Designing a nanobody against the flagellar chaperone FliS

The target is FliS from Pseudomonadota, a secretion chaperone that binds flagellin before its export.

Target sequence: MNKDAMQAYHQAGISSANYANPHQLILMLMDGALERVAKAKGAILQKALAEKGKHLSNTIMIISGLNDCLDMDAGGELSKNLSELYDYMRRRLLQANLDNDPDALDEVASLLNEIRSAWVAIPRPVQEAHGKNMYRQVAQALAD

The site is helical. It combines hydrophobic FliS residues (L85, Y88, L111, L142) with basic R91 and R92, acidic E84, D103, D106, E107 and E114, and polar N81 and S110.

Starting nanobody: EVQLVESGGGLVQAGGSLRLSCVASGITLSDRFTAWYRQPPGNERDWVATIYKTFAFYADSVKGRFTVSRDNAKNTLYLQMNSLEPEDTATYYCWDYDGDIWGQGTLVTVSS

Modelled complex:
């Protein structure tokens, strides 16, 4: 098999991941956070404290990234509401780490799943336009 | 002085409904994260629902059956519980996240 063809396949796969549109990138971050919340809950139940701390730290970093993607000036109250939900999730994650509290993790997972569901529901034309319209639709869907 | 006072608990048959109330004094609930927790007999407290502004979130075990809401004029948090099951038997607490304030609880018993 030609080594150049193999390298092109790997580069295309890497390039496709690197070129994920903003909507898909945000969705991947949400899925990564949900996965790590689930792993942290498992680690609490197994009393694997180092593993729990790693997953919770990573979850907090991902949620901070999601918060940083918000356009606070253009979104107004809608972006503020989403930012408050993300900030609450980070505080609950810190408490869960301190208290080994799996119920706080269930709450965070529930909040994040609702935001994810609203994100997935954004129509394709809005996704391709980018910007505050996506966050406006998420905030409106959560308010409903 | 900040207080949360739950009421509305009682004995109900499976399939029945109850509405719990949590009246707040000393704080205004309208822009705060507030929640319902429940503690089954002999067990730890479990998260039930959280409300923030118009956003409501639910544990999987109660989603579709319970509805959390708030009446800002009465400064009161509500939990409407429908299709009750024996597993819903617990003392129900309201909780204010920012103040870390718990109510005294109201007992709900669901019989078969």
């Amino acid at each position: 098999m030609n080594k150049d063809a193999m390298q092109a396949y790997h580069q295309a796969g890497i390039s496709s991941a690197n070129y994920a549109n903003p909507h898909q990138l945000i969705l991947m971050l949400m899925d990564g956070a949900l996965e790590r919340v689930a792993k942290a809950k498992g680690a609490i139940l197994q009393k694997a404290l180092a593993e729990k701390g790693k997953h919770l730290s990573n979850t907090i970093m991902i949620i901070s990234g999601l918060n940083d993607c918000l356009d606070m000036d253009a979104g107004g109250e809608l972006s503020k509401n989403l930012s408050e939900l993300y900030d609450y999730m980070r505080r609950r994650l810190l408490q869960a780490n301190l208290d080994n509290d799996p119920d706080a993790l269930d709450e965070v997972a529930s909040l994040l799943n609702e935001i994810r569901s609203a994100w997935v529901a954004i129509p394709r034309p809005v996704q391709e336009a980018h910007g505050k319209n996506m966050y406006r639709q998420v905030a409106q869907a959560l308010a409903d | 002085e900040v207080q949360l006072v739950e009421s509305g608990g009682g004995l109900v048959q499976a399939g029945g409904s109850l509405r719990l109330s949590c009246v707040a004094s000393g704080i205004t609930l309208s822009d705060r994260f507030t929640a319902w927790y429940r503690q089954p007999p002999g067990n730890e407290r479990d998260w039930v629902a959280t409300i923030y502004k118009t956003f409501a979130f639910y544990a999987d075990s109660v989603k579709g059956r319970f509805t959390v809401s708030r009446d800002n004029a009465k400064n009161t948090l509500y939990l409407q519980m429908n299709s009750l099951e024996p597993e819903d038997t617990a003392t129900y607490y309201c909780w204010d996240y920012d103040g870390d304030i718990w109510g005294q609880g109201t007992l709900v018993t669901v019989s078969s």

Numbering runs sequentially along each chain, without an antibody scheme. All substitutions are in the nanobody, and each candidate is compared with the parent sequence, the best design so far. Structures and binding effects alike are computed rather than measured, and may be mistaken.

1. What do Y52K, T54D and Y58F do in CDR2? Y52 rests against target E84, T54 grazes target L142 and A143, and Y58 makes a backbone hydrogen bond to target S110. Prediction: A large loss in binding. No reliable complex emerges, though new charges near hydrophobic target residues may contribute.

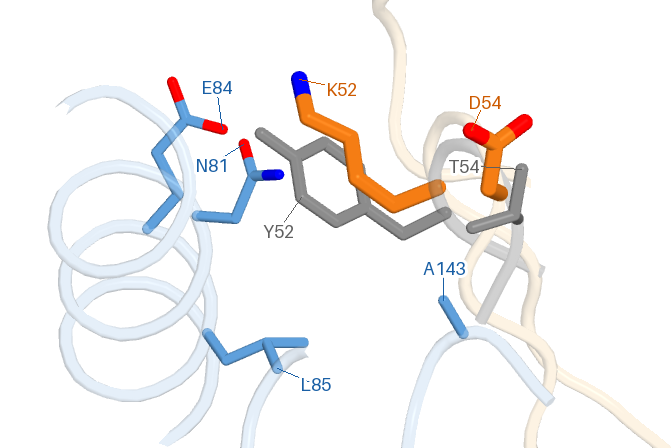
Y52K and T54D near target N81, E84, L85 and A143, with old side chains gray, new ones orange and target residues blue. In every panel, a dashed line is a polar contact in that particular model; the description keeps to bonds found in a majority of the models.

2. How do D31N, F33P and Y52F fare? In CDR1, D31 has no steady contact and F33 lies against target L85 and Y88, while Y52 meets target E84. Prediction: This is a much poorer predicted binder. Its placement is uncertain, so contacts cannot explain why.

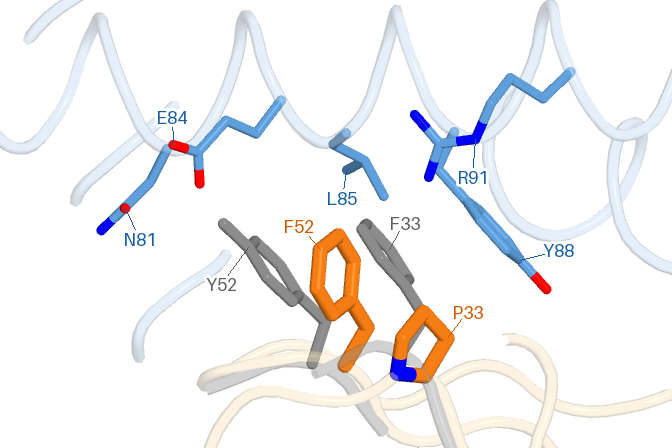
Y52F and F33P near target E84, L85 and Y88.

3. What about R32N, T54G and F55L? R32 in CDR1 has no regular partner, T54 skims target L142 and A143, and F55 in CDR2 covers those residues plus target N81 and L85. Prediction: The trio is predicted to weaken binding greatly, leaving no dependable structure to show the cause.

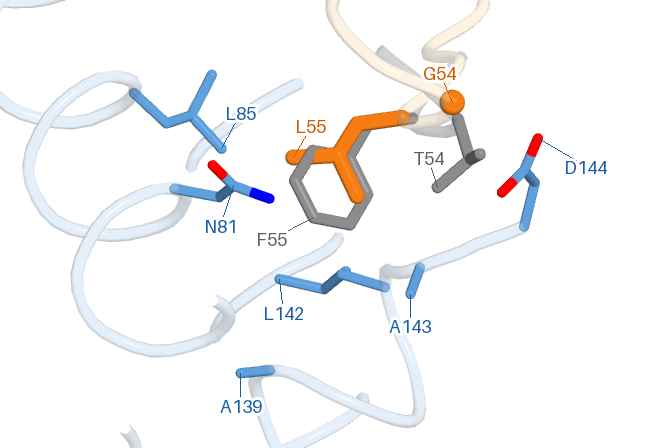
F55L and T54G near target N81, L85, L142 and A143.

4. What follows from K53R, Y58D and D98K? K53 in CDR2 hydrogen-bonds to target N81, Y58 has its backbone bond to target S110, and D98 in CDR3 brushes target R91. Prediction: A large loss, with no settled binding geometry. Repulsion between K98 and target R91 is one possible contributor.

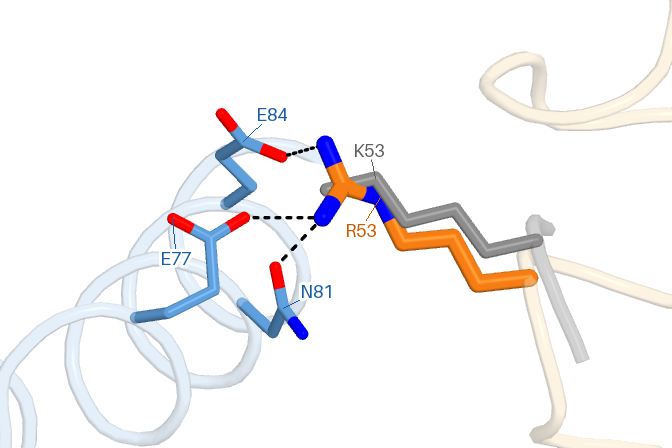
K53R near target E77, N81 and E84.

5. What happens with S30E, F33P and T54G? S30 in CDR1 has no lasting contact, F33 meets target L85 and Y88, and T54 grazes target L142 and A143. Prediction: A gain, and this candidate becomes the parent sequence. P33 keeps target Y88, G54 skims target L142, and E30 stays unengaged. W47 in the framework gains target D103, and Y52 gains target Y88. K53 trades its hydrogen bond to target N81 for contact with target E84, while F57 loses target L85 and E114. Proline and glycine may let the loops settle differently, but no substitution can be credited alone.

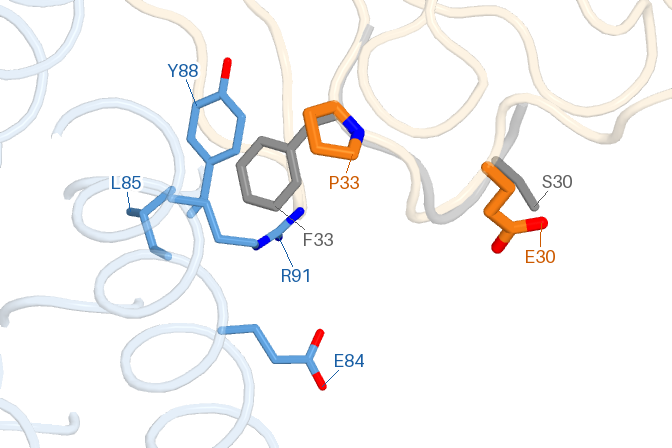
F33P and S30E, shown with target E84, L85, Y88 and R91.

6. How do Y52M, Y97I and D98Q affect binding? Y52 now rests on target L85 and Y88. In CDR3, Y97 lies against target Y88, R91 and R92, and D98 forms a salt bridge with that R91. Prediction: Binding is predicted to weaken sharply, and the complex is uncertain. Losing aromatic surface and a charge pair together may be responsible.

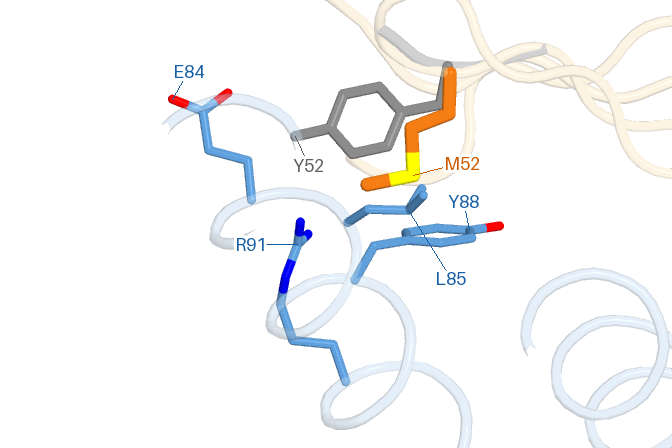
Y52M, laid onto the earlier design's pose, near target L85 and Y88.

7. What comes of Y52I, F55M and Y97N? Y52 contacts target L85 and Y88; F55, target L85, L142 and A143; and Y97, target Y88, R91 and R92. Prediction: A large loss. I52 keeps the same partners and M55 exchanges target A143 for N81, but N97 holds only target Y88. W47 also shifts from target D103 and D106 toward L111. Asparagine is plausibly too small to lie along the arginines.

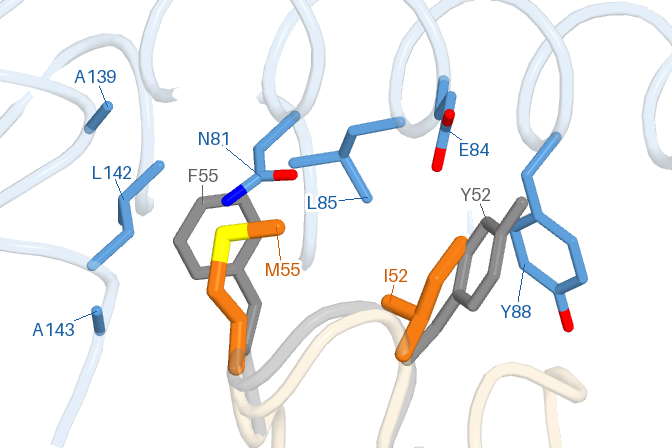
F55M and Y52I near target N81, L85, Y88 and L142.

8. What do F57L, Y58R and Y97D bring? F57 in CDR2 sits against target E107 and L111, Y58 bonds to target S110, and Y97 spans target Y88, R91 and R92. Prediction: A far poorer predicted binder results. L57 retains only target L111, and R58 has no steady contact. D97 keeps target Y88 and pairs with target R91, but the salt bridges from D98 to target R91 and from framework K63 to target E114 disappear. The new charge pair seems merely to replace an existing one.

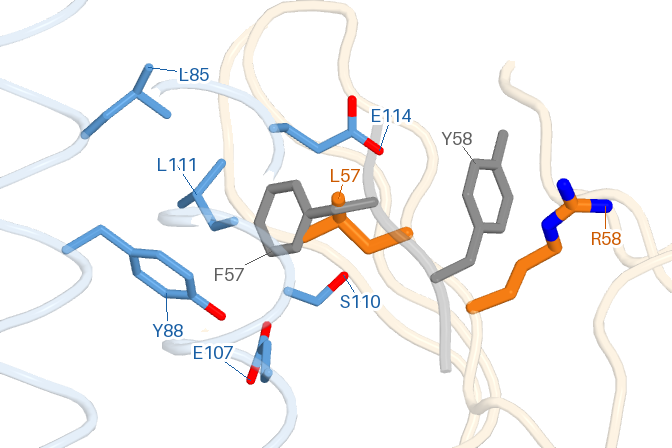
F57L and Y58R near target E107, S110, L111 and E114.

9. What if the same positions take F57R, Y58G and Y97H? The old residues again contact target E107 and L111, target S110, and target Y88, R91 and R92, respectively. Prediction: A large loss, without a trustworthy structure. Arginine may suit target L111 poorly, and glycine may loosen the backbone that bonds to target S110.

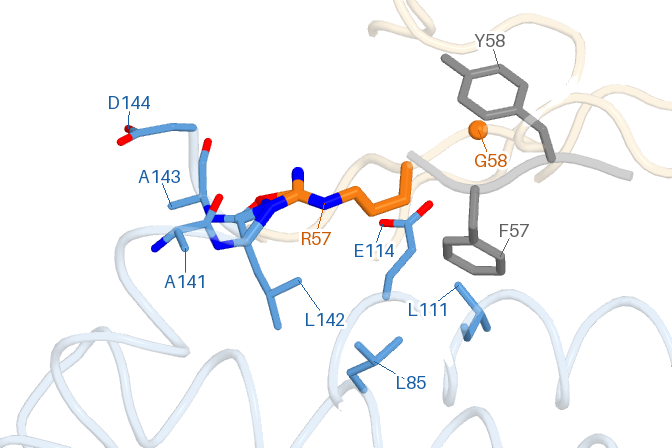
F57R and Y58G near target L85, L111, E114 and L142.

10. How do K53G, Y97F and D100N compare? K53 forms a salt bridge with target E84, Y97 meets target Y88, R91 and R92, and D100 in CDR3 has no stable partner. Prediction: These are predicted to weaken binding greatly. The nanobody cannot be placed reliably, but removing the lysine's charge or the tyrosine's hydroxyl could matter.

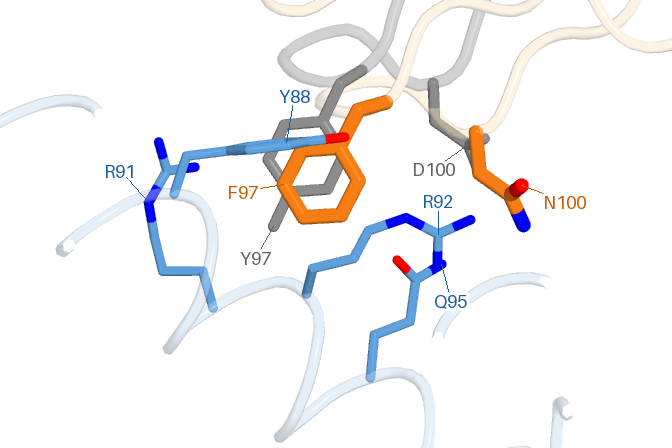
Y97F and D100N, shown with target Y88, R91 and R92.

11. What is the effect of G54V, F57Y and Y97M? G54 brushes target L142, F57 touches target E107 and L111, and Y97 covers target Y88, R91 and R92. Prediction: A large loss. V54 reaches target A143, Y57 adds a hydrogen bond to target E107, and M97 keeps the tyrosine's partners. The contacts alone do not explain this result.

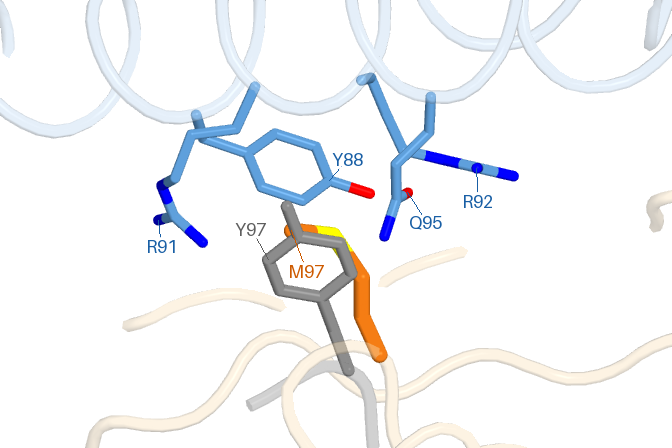
Y97M near target Y88, R91, R92 and Q95.

12. Where do Y52N, G54I and F57V lead? Y52 lies on target L85 and Y88, G54 grazes target L142, and F57 meets target E107 and L111. Prediction: This is a poorer predicted binder. N52 keeps only target L85, I54 reaches target L78, N81, L82 and L142, and V57 touches target S110, L111 and E114. F55 shifts toward target L111, E114 and I115. The new packing may not repay the loss of K53's packing against target E84 and Y58's backbone bond.

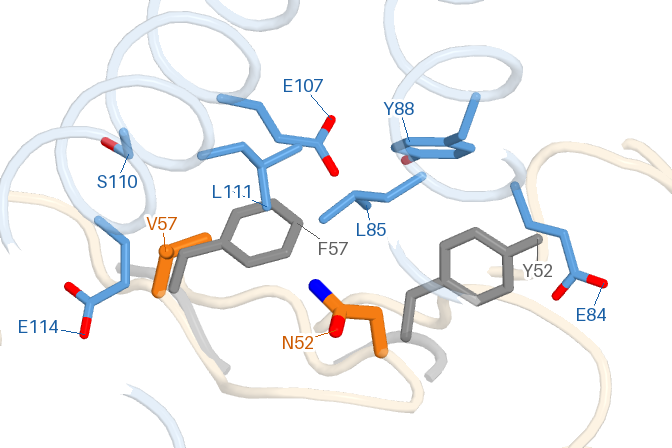
F57V and Y52N near target L85, Y88, S110 and L111.

13. What do Y52F, F55L and A56G change? Y52 touches target L85 and Y88, F55 covers target L85, L142 and A143, and neighboring A56 has no steady contact. Prediction: They are predicted to strengthen binding, and all enter the parent sequence. F52 adds target E84, L55 lies against target E114 and L142, and G56 skims target E114. K53 gains target L85, and F57 gains target S110. Glycine may help CDR2 fit while position 52 stays aromatic. Y52F and F55L also appear in candidates 2 and 3, so the accompanying residues seem to matter.

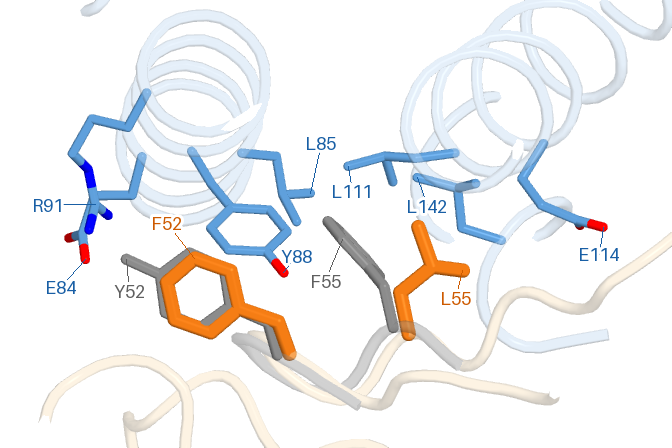
F55L and Y52F near target E84, L85, Y88, E114 and L142.

14. How do K53V, Y58D and Y97R fare? K53 lies along target N81, E84 and L85, pairing with the glutamate. Y58 bonds to target S110, and Y97 meets target Y88, R91 and R92. Prediction: A large loss, with no clear placement. Valine cannot form the salt bridge, and R97 may repel the target's arginines.

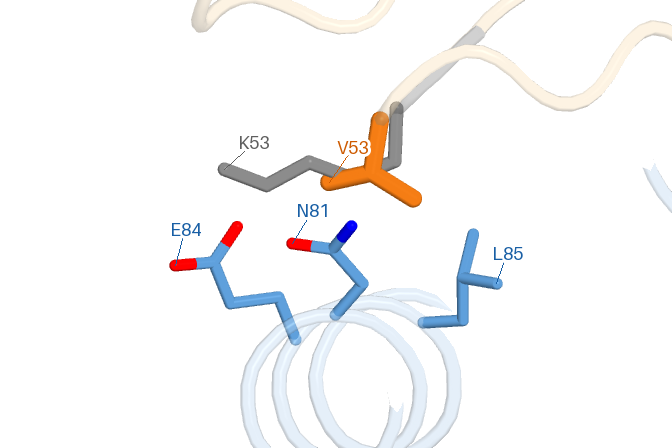
K53V near target N81, E84 and L85.

15. What about F52M, W95L and Y97F? F52 contacts target E84, L85 and Y88; W95 in CDR3, target R92; and Y97, target Y88, R91 and R92. Prediction: The candidate is a much poorer predicted binder. M52 keeps the same partners, L95 has no lasting contact, and F97 exchanges target R91 for E107. Reduced cover of the arginines is a plausible cause.

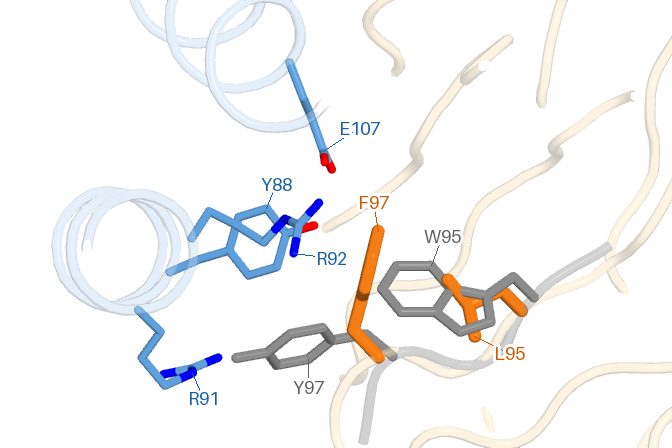
Y97F and W95L near target Y88, R91, R92 and E107.

16. What results from L55F, F57Y and Y97L? L55 touches target E114 and L142; F57, target Y88, E107, S110 and L111; and Y97, target Y88, R91 and R92. Prediction: Binding is predicted to weaken sharply. F55 adds target L111, and Y57 hydrogen-bonds to target E107 but leaves target Y88. L97 loses target R91, and K53 loses target N81. These losses may outweigh the additions.

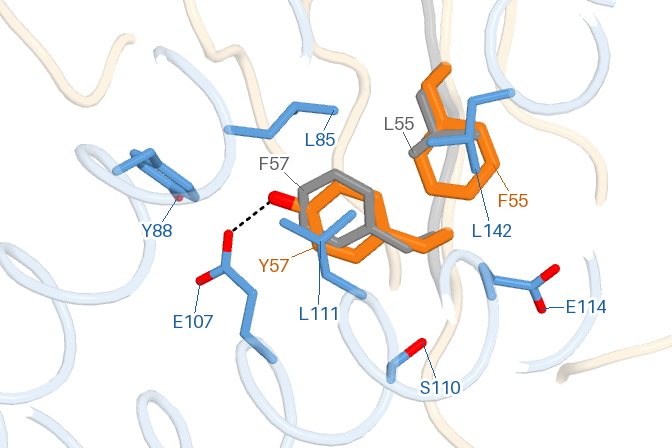
F57Y and L55F near target Y88, E107, L111 and E114.

17. What do P33E, F57L and W95E do? P33 rests on target Y88, F57 meets target Y88, E107, S110 and L111, and W95 lies against target R92. Prediction: A large loss, with no reliable complex. Glutamate might attract target R92, but probably cannot replace tryptophan's broad surface, and the other substitutions may contribute.

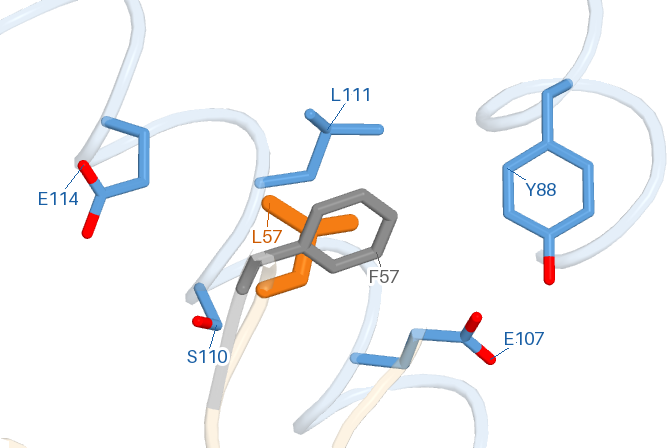
F57L, laid onto the earlier design's pose, near target Y88, E107 and L111.

The best design is candidate 13, a far better predicted binder than the start, with a confidently modelled interface. It carries S30E, F33P, Y52F, T54G, F55L and A56G.

Final sequence: EVQLVESGGGLVQAGGSLRLSCVASGITLEDRPTAWYRQPPGNERDWVATIFKGLGFYADSVKGRFTVSRDNAKNTLYLQMNSLEPEDTATYYCWDYDGDIWGQGTLVTVSS

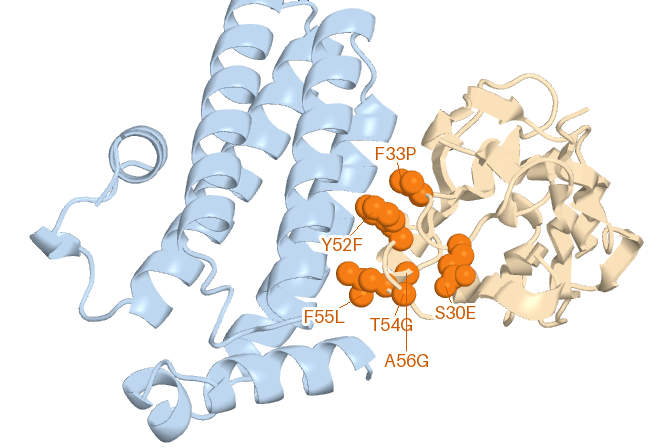
The whole final complex, with the target pale blue, the binder pale orange and side chains that differ from the start as orange spheres.

What does FliS want from a binder? The predictions favor aromatic W95 and Y97 against the target's Y88, R91 and R92 patch, with acidic D98 paired to target R91. In CDR2, they favor a ring at 52 over target L85 and Y88, lysine at 53 beside target E84, a hydrophobic residue at 55 against target L142, and phenylalanine at 57 on target L111. Y58 supplies a backbone bond to target S110. Proline at 33 and glycines at 54 and 56 are favored in the combinations above.

The framework, never varied, also carries the modelled interface. Y37 hydrogen-bonds to target R92, W47 covers target D103, D106, E107 and S110, and K63 pairs with target E114. Unchanged T50 in CDR2 hydrogen-bonds to target E107.

The predictions disfavor every candidate that removes the ring at 52 or replaces K53, F57, Y58, W95 or Y97, even when a new hydrogen bond or salt bridge appears. Because substitutions always come in groups, each preference for a single position remains an inference.